# Side-chain changes in a nanobody designed against an Oscillospiraceae response regulator

The target is a response regulator from Oscillospiraceae, possibly only one domain of the protein.

Target sequence: MMEKILYVEDDLSLIDGLQYTLENSGYSVDNARTVQQALTLFKSNLYHLLLLDVTLPDGSGFDICKF

Starting nanobody (VHH) sequence: QVQLQESGGGLVQAGGSLRLSCAASGGDLNLPFMAWFRQAPGKAREFAAGITRVGGITDYEDSVKGRFTISRDNAKNTMYLQMNSLKPEDTAVYYCAALKVIGSIGGTTLLFRIYWGKGTQVTVSS

Structure prediction before any mutation:
């Protein structure tokens, strides 16, 4: 089973580097650049891993999992 | 490894109620977010309700608001879904999901593993 990753990051240069590496290692990667995009994808897709940059432009990256 | 076990599914007539449980076991059970997803026949798996560990903050899909209530008992590591006023369109396999922090990258990116249960069938007859 191919593991599907939701990668939440707004910096395009970081996205290109890590996404390329993960896809090259056999993962399916969807990218969200805002928390709102991430919630939409999370709610309508099956993911096994989540990479969440806490420094997002809308400032609400912690809404998914408040500590 | 975290393991999630759903229970409480079954056959119920429209207008009836069911209560689902999801028991978490194994390893460190600091699970900051837990959720119920459901998959109706011929459709994709979709979010129904979610709840945070801290503060018990809930989120519901519009189609279940007012009828479903999510809760969790952190001492028992168990999440519940109280489903009232059930409709035939609620027929689905209901899956428990939980997020666990398993690491970080560069100090600003958190890595979560999402654990899934095997699902429990809910069938609502008219």

Numbering is sequential along each chain and follows no antibody scheme. The site centres on target residues H48 to V54, a strand and its flanking loops, with which the binder's CDR3 pairs through backbone hydrogen bonds. The binder's framework covers target F42, K43 and L46, while CDR1 and CDR2 reach target F67. All structures and outcomes here are computed predictions, not experimental measurements.

Each mutant is made from the baseline, the best design so far, and compared with it. Residues belong to the binder unless marked as the target's.

(1) In G55D/L110K, the CDR2 glycine being replaced has no stable contact, while the CDR3 leucine rests on target V54 and pairs with the backbone of target L52. The mutant scores above the starting design and becomes the baseline. K110 keeps the pairing without the packing, D55 grazes target K66, and R113 gains contact with target L49. An acid near a lysine may help, although neither change is tested alone.

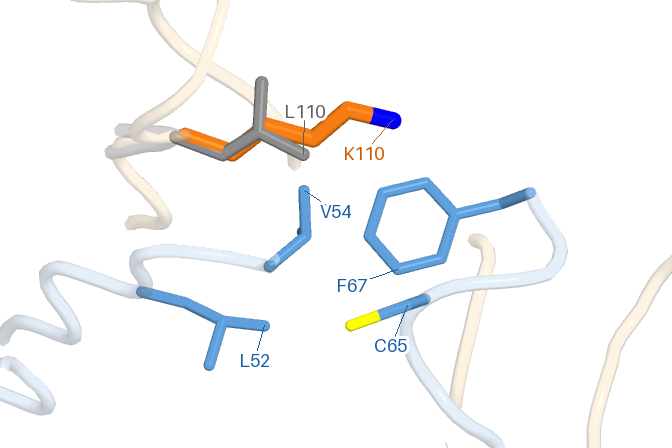
L110K beside target L52, V54, C65 and F67, with the old side chain gray, the new one orange and target residues blue. Dashes in these pictures mark polar contacts in a single prediction; the text counts only contacts that most of the models share.

(2) D55G/T108G removes the aspartate near target K66 and the side chain of a CDR3 threonine whose backbone bonds to target V54. It scores below the baseline. G108 retains that bond, and G55 has no lasting contact. Lost charge attraction or a more flexible CDR3 could be responsible.

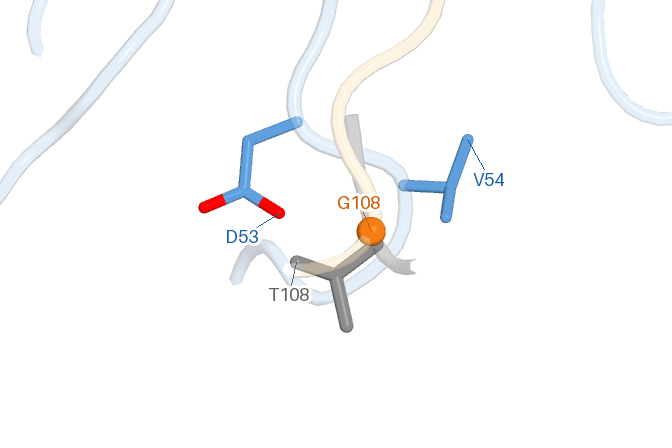
T108G with target D53 and V54.

(3) R113V/I114M alters neighbours in CDR3. R113 forms a salt bridge with target E3 and lies against target L49, while I114 contacts target Y47 and H48. The score falls far below the baseline. V113 only brushes the target, whereas M114 keeps the backbone bond to target H48 and trades target Y47 for F42. The missing salt bridge and the loss of a strand-favoring, β-branched isoleucine are both plausible costs.

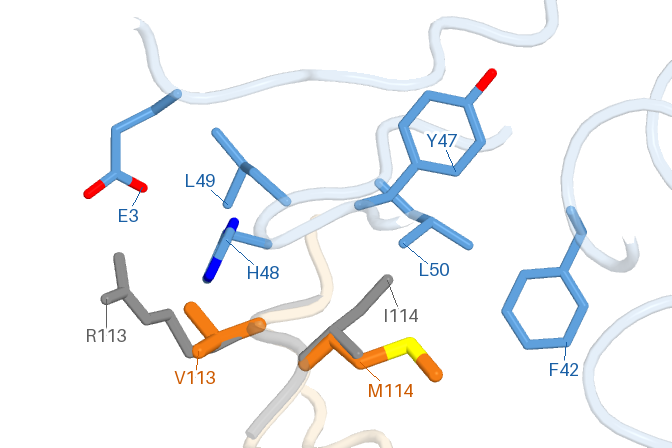
R113V/I114M among target E3, F42, Y47, H48 and L49.

(4) P32R/L111I replaces a CDR1 proline lying on target F67 and a CDR3 leucine lying on target L51. This mutant scores above the baseline, and both changes are carried forward. R32 preserves the packing and adds a hydrogen bond to the backbone of target F67. I111 stays on target L51, while F33 loses a contact with target I64. The gain may reflect the new bond or isoleucine's preference for an extended backbone.

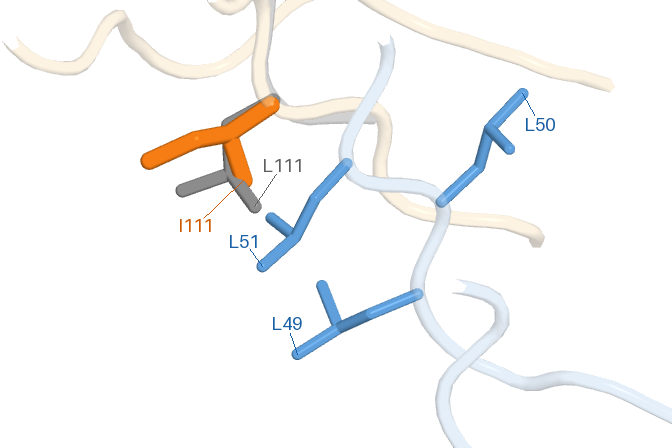
L111I against target L49, L50 and L51.

(5) T109F/I114Y puts aromatic rings into CDR3, where T109 touches target L51 and L52 and I114 touches target Y47 and H48. It scores far below the baseline. The binder cannot be placed reliably, so no new contacts can be described. The rings may be too bulky for the paired strands.

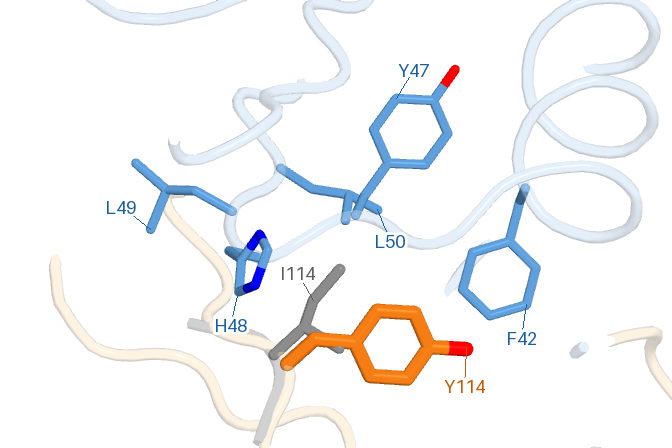
I114Y with target F42, Y47, H48, L49 and L50.

(6) I57K/K110V changes a CDR2 isoleucine with no stable contact and the lysine that, in this baseline, pairs with target L52 and leans on target V54. The score is level with the baseline, which is retained. K57 approaches the like charge of target K66, and V110 keeps the pairing while touching target F67. Repulsion and new packing may cancel, or both may matter little.

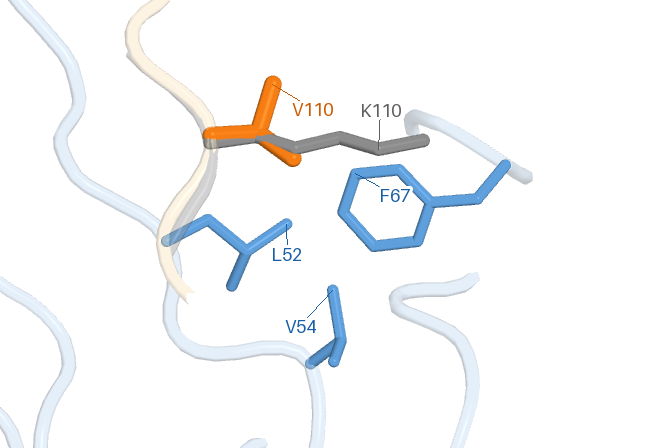
K110V near target L52, V54 and F67.

(7) L99T/I114A shortens two CDR3 side chains, the leucine on target F42 and F67 and the isoleucine on target Y47 and H48. The mutant lands far below the baseline. T99 has no persistent contact, A114 holds only target H48, and R32 lets go of target F67. Poorer hydrophobic coverage of the target's aromatic rings is the likely cause.

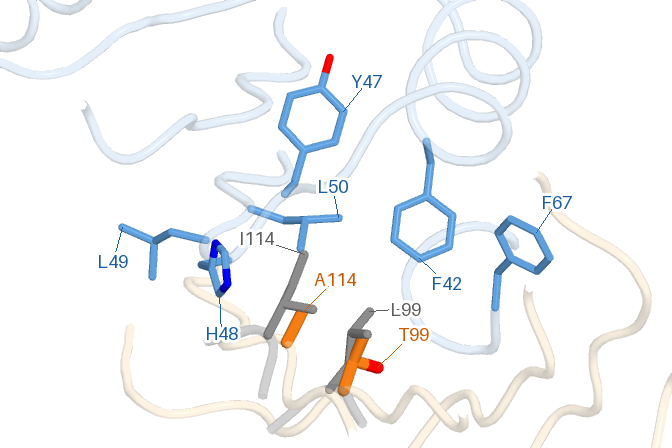
L99T/I114A with target F42, Y47, H48 and F67.

(8) R32Y/T109F replaces the arginine bonded to target F67 and the threonine against target L51 and L52. It scores far below the baseline. Y32 finds no stable partner, while F109 keeps the threonine's contacts and extends to target Y7 and D53. Since mutant 5 shares T109F, a large ring here is suspect despite its wider reach, though the loss at position 32 may contribute.

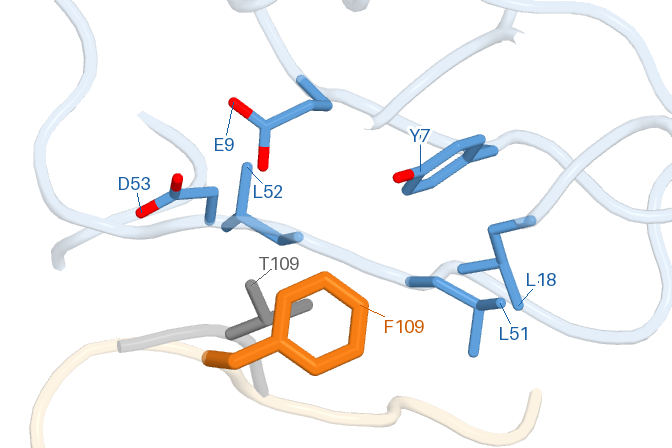
T109F among target Y7, L51, L52 and D53.

(9) R32G/F112L removes the same arginine and shrinks the CDR3 phenylalanine that sits against target L50, L52 and F67. The result is a score below the baseline. G32 merely skims target F67. L112 keeps its backbone bond to target L50 but packs only against target L52, and the R113 salt bridge disappears. Leucine probably fills this hydrophobic patch less well, although the glycine may share the cost.

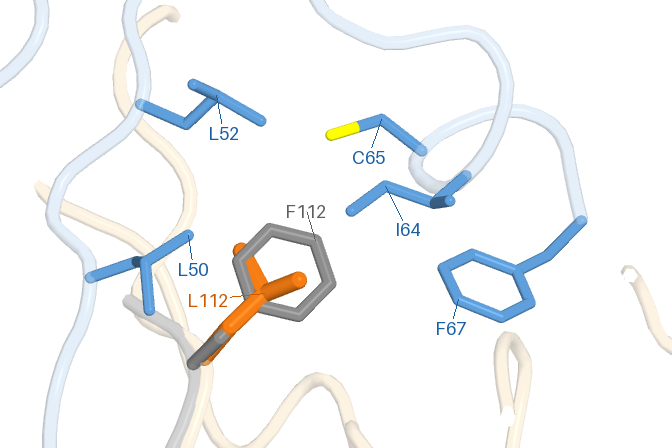
F112L with target L50, L52 and F67.

(10) F33Y/K110Q adds a hydroxyl to the CDR1 ring on target F42 and F67 and removes the charge lying over target V54. It scores about the same as the baseline and is not kept. Both positions preserve their contacts, Y33 also meets target I64, and I57 meets target D63. As in mutant 6, position 110 seems not to need a positive charge.

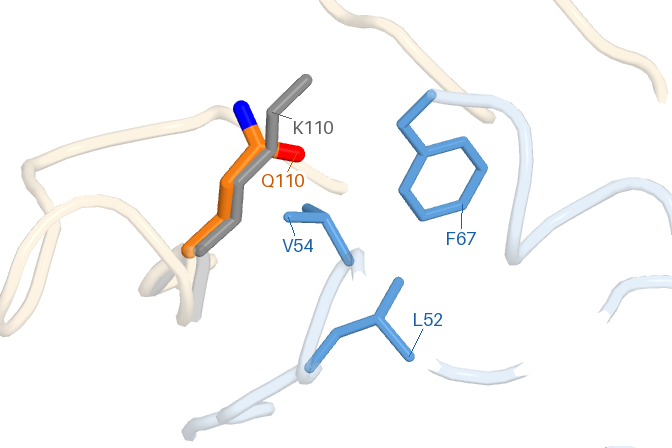
K110Q beside target L52, V54 and F67.

(11) R32N/D59N changes the arginine on target F67 and the CDR2 aspartate that forms a salt bridge with target K43. The score is essentially unchanged, and the baseline stands. N32 only grazes target C65 and F67, N59 hydrogen-bonds to target K43, and T52 gains contact with target K66. A neutral polar partner apparently suffices at position 59, and the R32 contacts look dispensable in this setting.

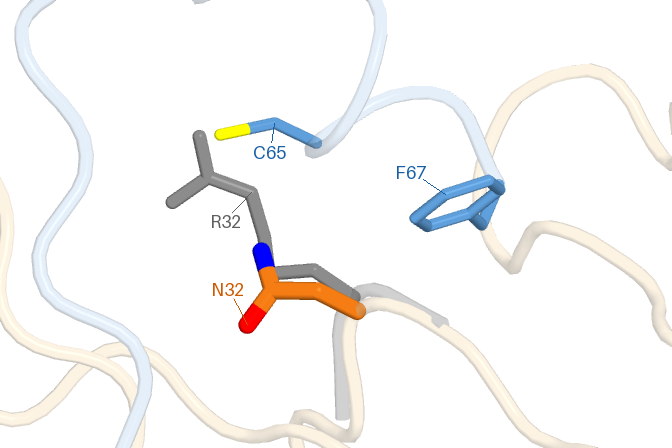
R32N near target C65 and F67.

(12) T52Y/I57F introduces rings at two CDR2 positions that lack stable contacts. The mutant scores on a par with the baseline and is set aside. Both rings lie against target K66, and Y52 also reaches target F67. These added contacts bring no evident gain, and the structure does not explain why.

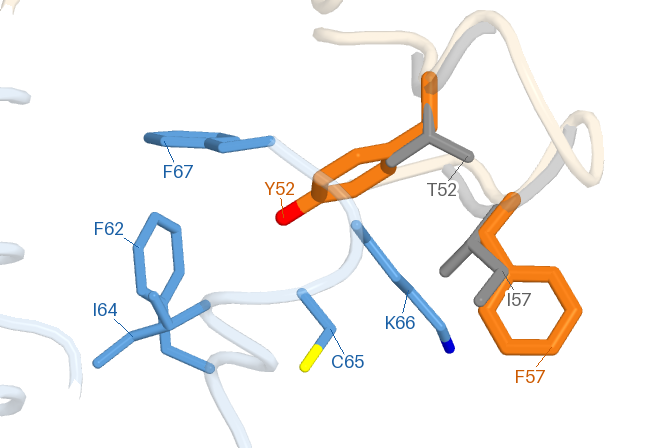
T52Y/I57F with target F62, I64, C65, K66 and F67.

(13) F33M/R113G replaces the ring on target F42 and F67 and the arginine that engages target E3 and L49. It scores below the baseline. M33 keeps the ring's partners, but G113 hardly meets the target, and R32 and L99 both lose target F67. The absent salt bridge and looser packing around that phenylalanine may each count.

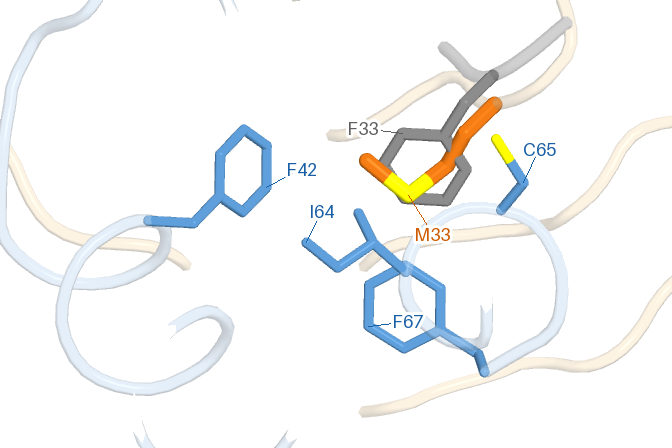
F33M among target F42, I64, C65 and F67.

(14) F33V/R113Q revisits those positions, with a small branched residue for the ring on target F42 and F67 and an amide for the partner of target E3. This pair also scores below the baseline. V33 touches target I64 and F67 but not F42, Q113 only brushes target H48 and L49, and L99 again loses target F67. Glutamine seemingly cannot stand in for arginine's charge, though valine's shorter reach offers another explanation.

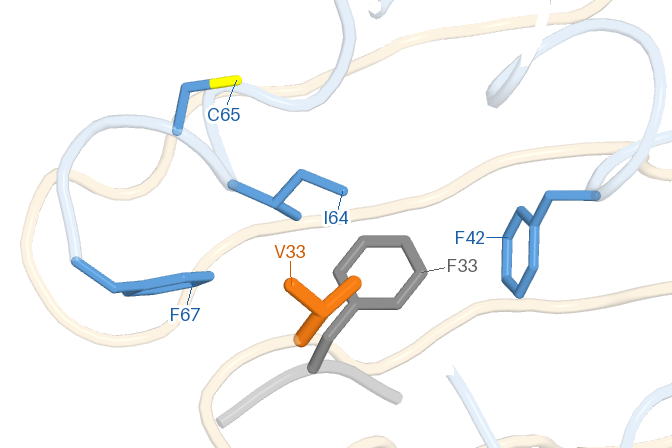
F33V with target F42, I64, C65 and F67.

(15) L99H/I114L changes the leucine on target F42 and F67 and the isoleucine on target Y47 and H48. Its score lies far below the baseline. H99 retains only target F67, whereas L114 keeps the old contacts and spreads onto target F42, L49 and L50. A polar histidine may suit the aromatic patch poorly, or position 114 may need isoleucine's shape more than extra contacts.

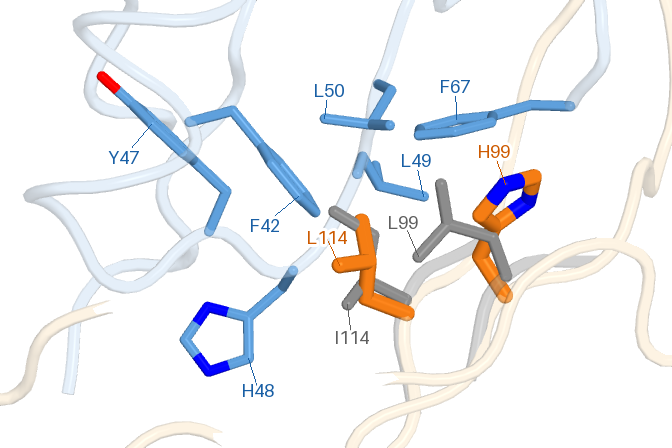
L99H/I114L among target F42, Y47, H48, L49, L50 and F67.

(16) F33Y/I57S adds a hydroxyl to the ring on target F42 and F67 and puts serine in place of the unengaged CDR2 isoleucine. The mutant scores above the baseline and replaces it. Y33 keeps the same partners, S57 hydrogen-bonds to target K66, and binder V54 and D55 settle against that lysine. Because F33Y brings no gain alongside K110Q in mutant 10, the serine is the likelier source, perhaps by letting CDR2 close around the lysine.

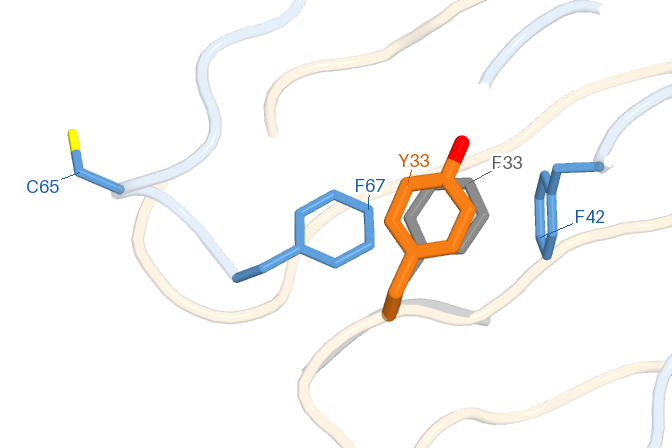
F33Y beside target F42, C65 and F67.

(17) I105F/R113I changes a CDR3 isoleucine that lightly touches target L18 and L51, together with the arginine on target E3 and L49. It scores below the baseline. F105 now packs against target L18 and L51, and T108 gains a hydrogen bond to target D53, but I113 only skims target H48 and L49. Losing the salt bridge probably outweighs these additions.

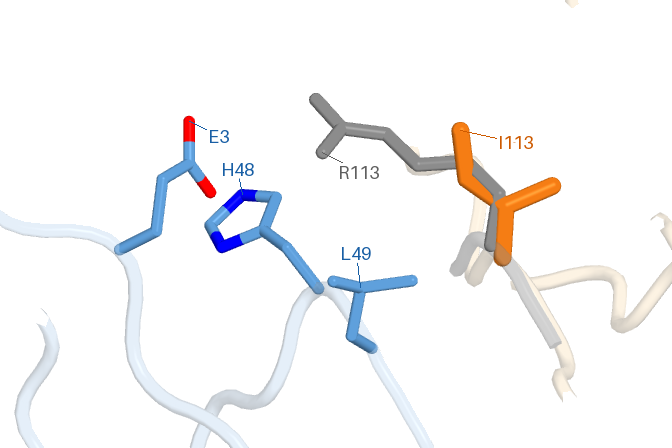
R113I with target E3, H48 and L49.

The best design is mutant 16, which carries P32R/F33Y/G55D/I57S/L110K/L111I. It scores far above the starting design, and its interface is predicted with confidence.

Final sequence: QVQLQESGGGLVQAGGSLRLSCAASGGDLNLRYMAWFRQAPGKAREFAAGITRVDGSTDYEDSVKGRFTISRDNAKNTMYLQMNSLKPEDTAVYYCAALKVIGSIGGTTKIFRIYWGKGTQVTVSS

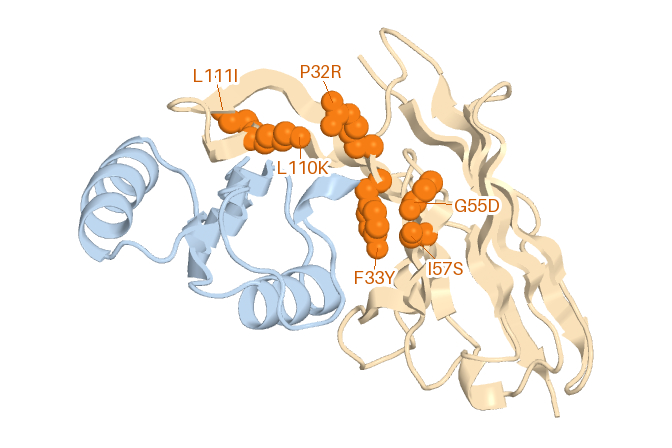
The final complex, with the target pale blue, the binder pale orange and side chains that differ from the start as orange spheres.

Because the changes come in pairs, preferences at single positions remain inferences. The predictions favor a CDR3 that pairs with the target strand through the backbones of positions 108, 110, 112 and 114. Along it, they favor threonines at 108 and 109, an aliphatic residue at 111, phenylalanine at 112 over target L50, L52 and F67, arginine at 113 facing target E3, and isoleucine at 114. Target F42 and F67 are best covered by L99 and an aromatic residue at 33, with the untested framework residues F37, R45, F47 and W116 completing the surface. In CDR2, small polar or acidic residues suit the target's lysines, with D55 forming a salt bridge to target K66, S57 bonding to it as well, and D59 meeting target K43.

Position 110 tolerates lysine, valine or glutamine, and positions 32 and 59 tolerate asparagine. The predictions weigh against replacing R113 or I114, placing a polar residue at 99 or a large ring at 109, and, on thinner evidence, trimming T108 or F112.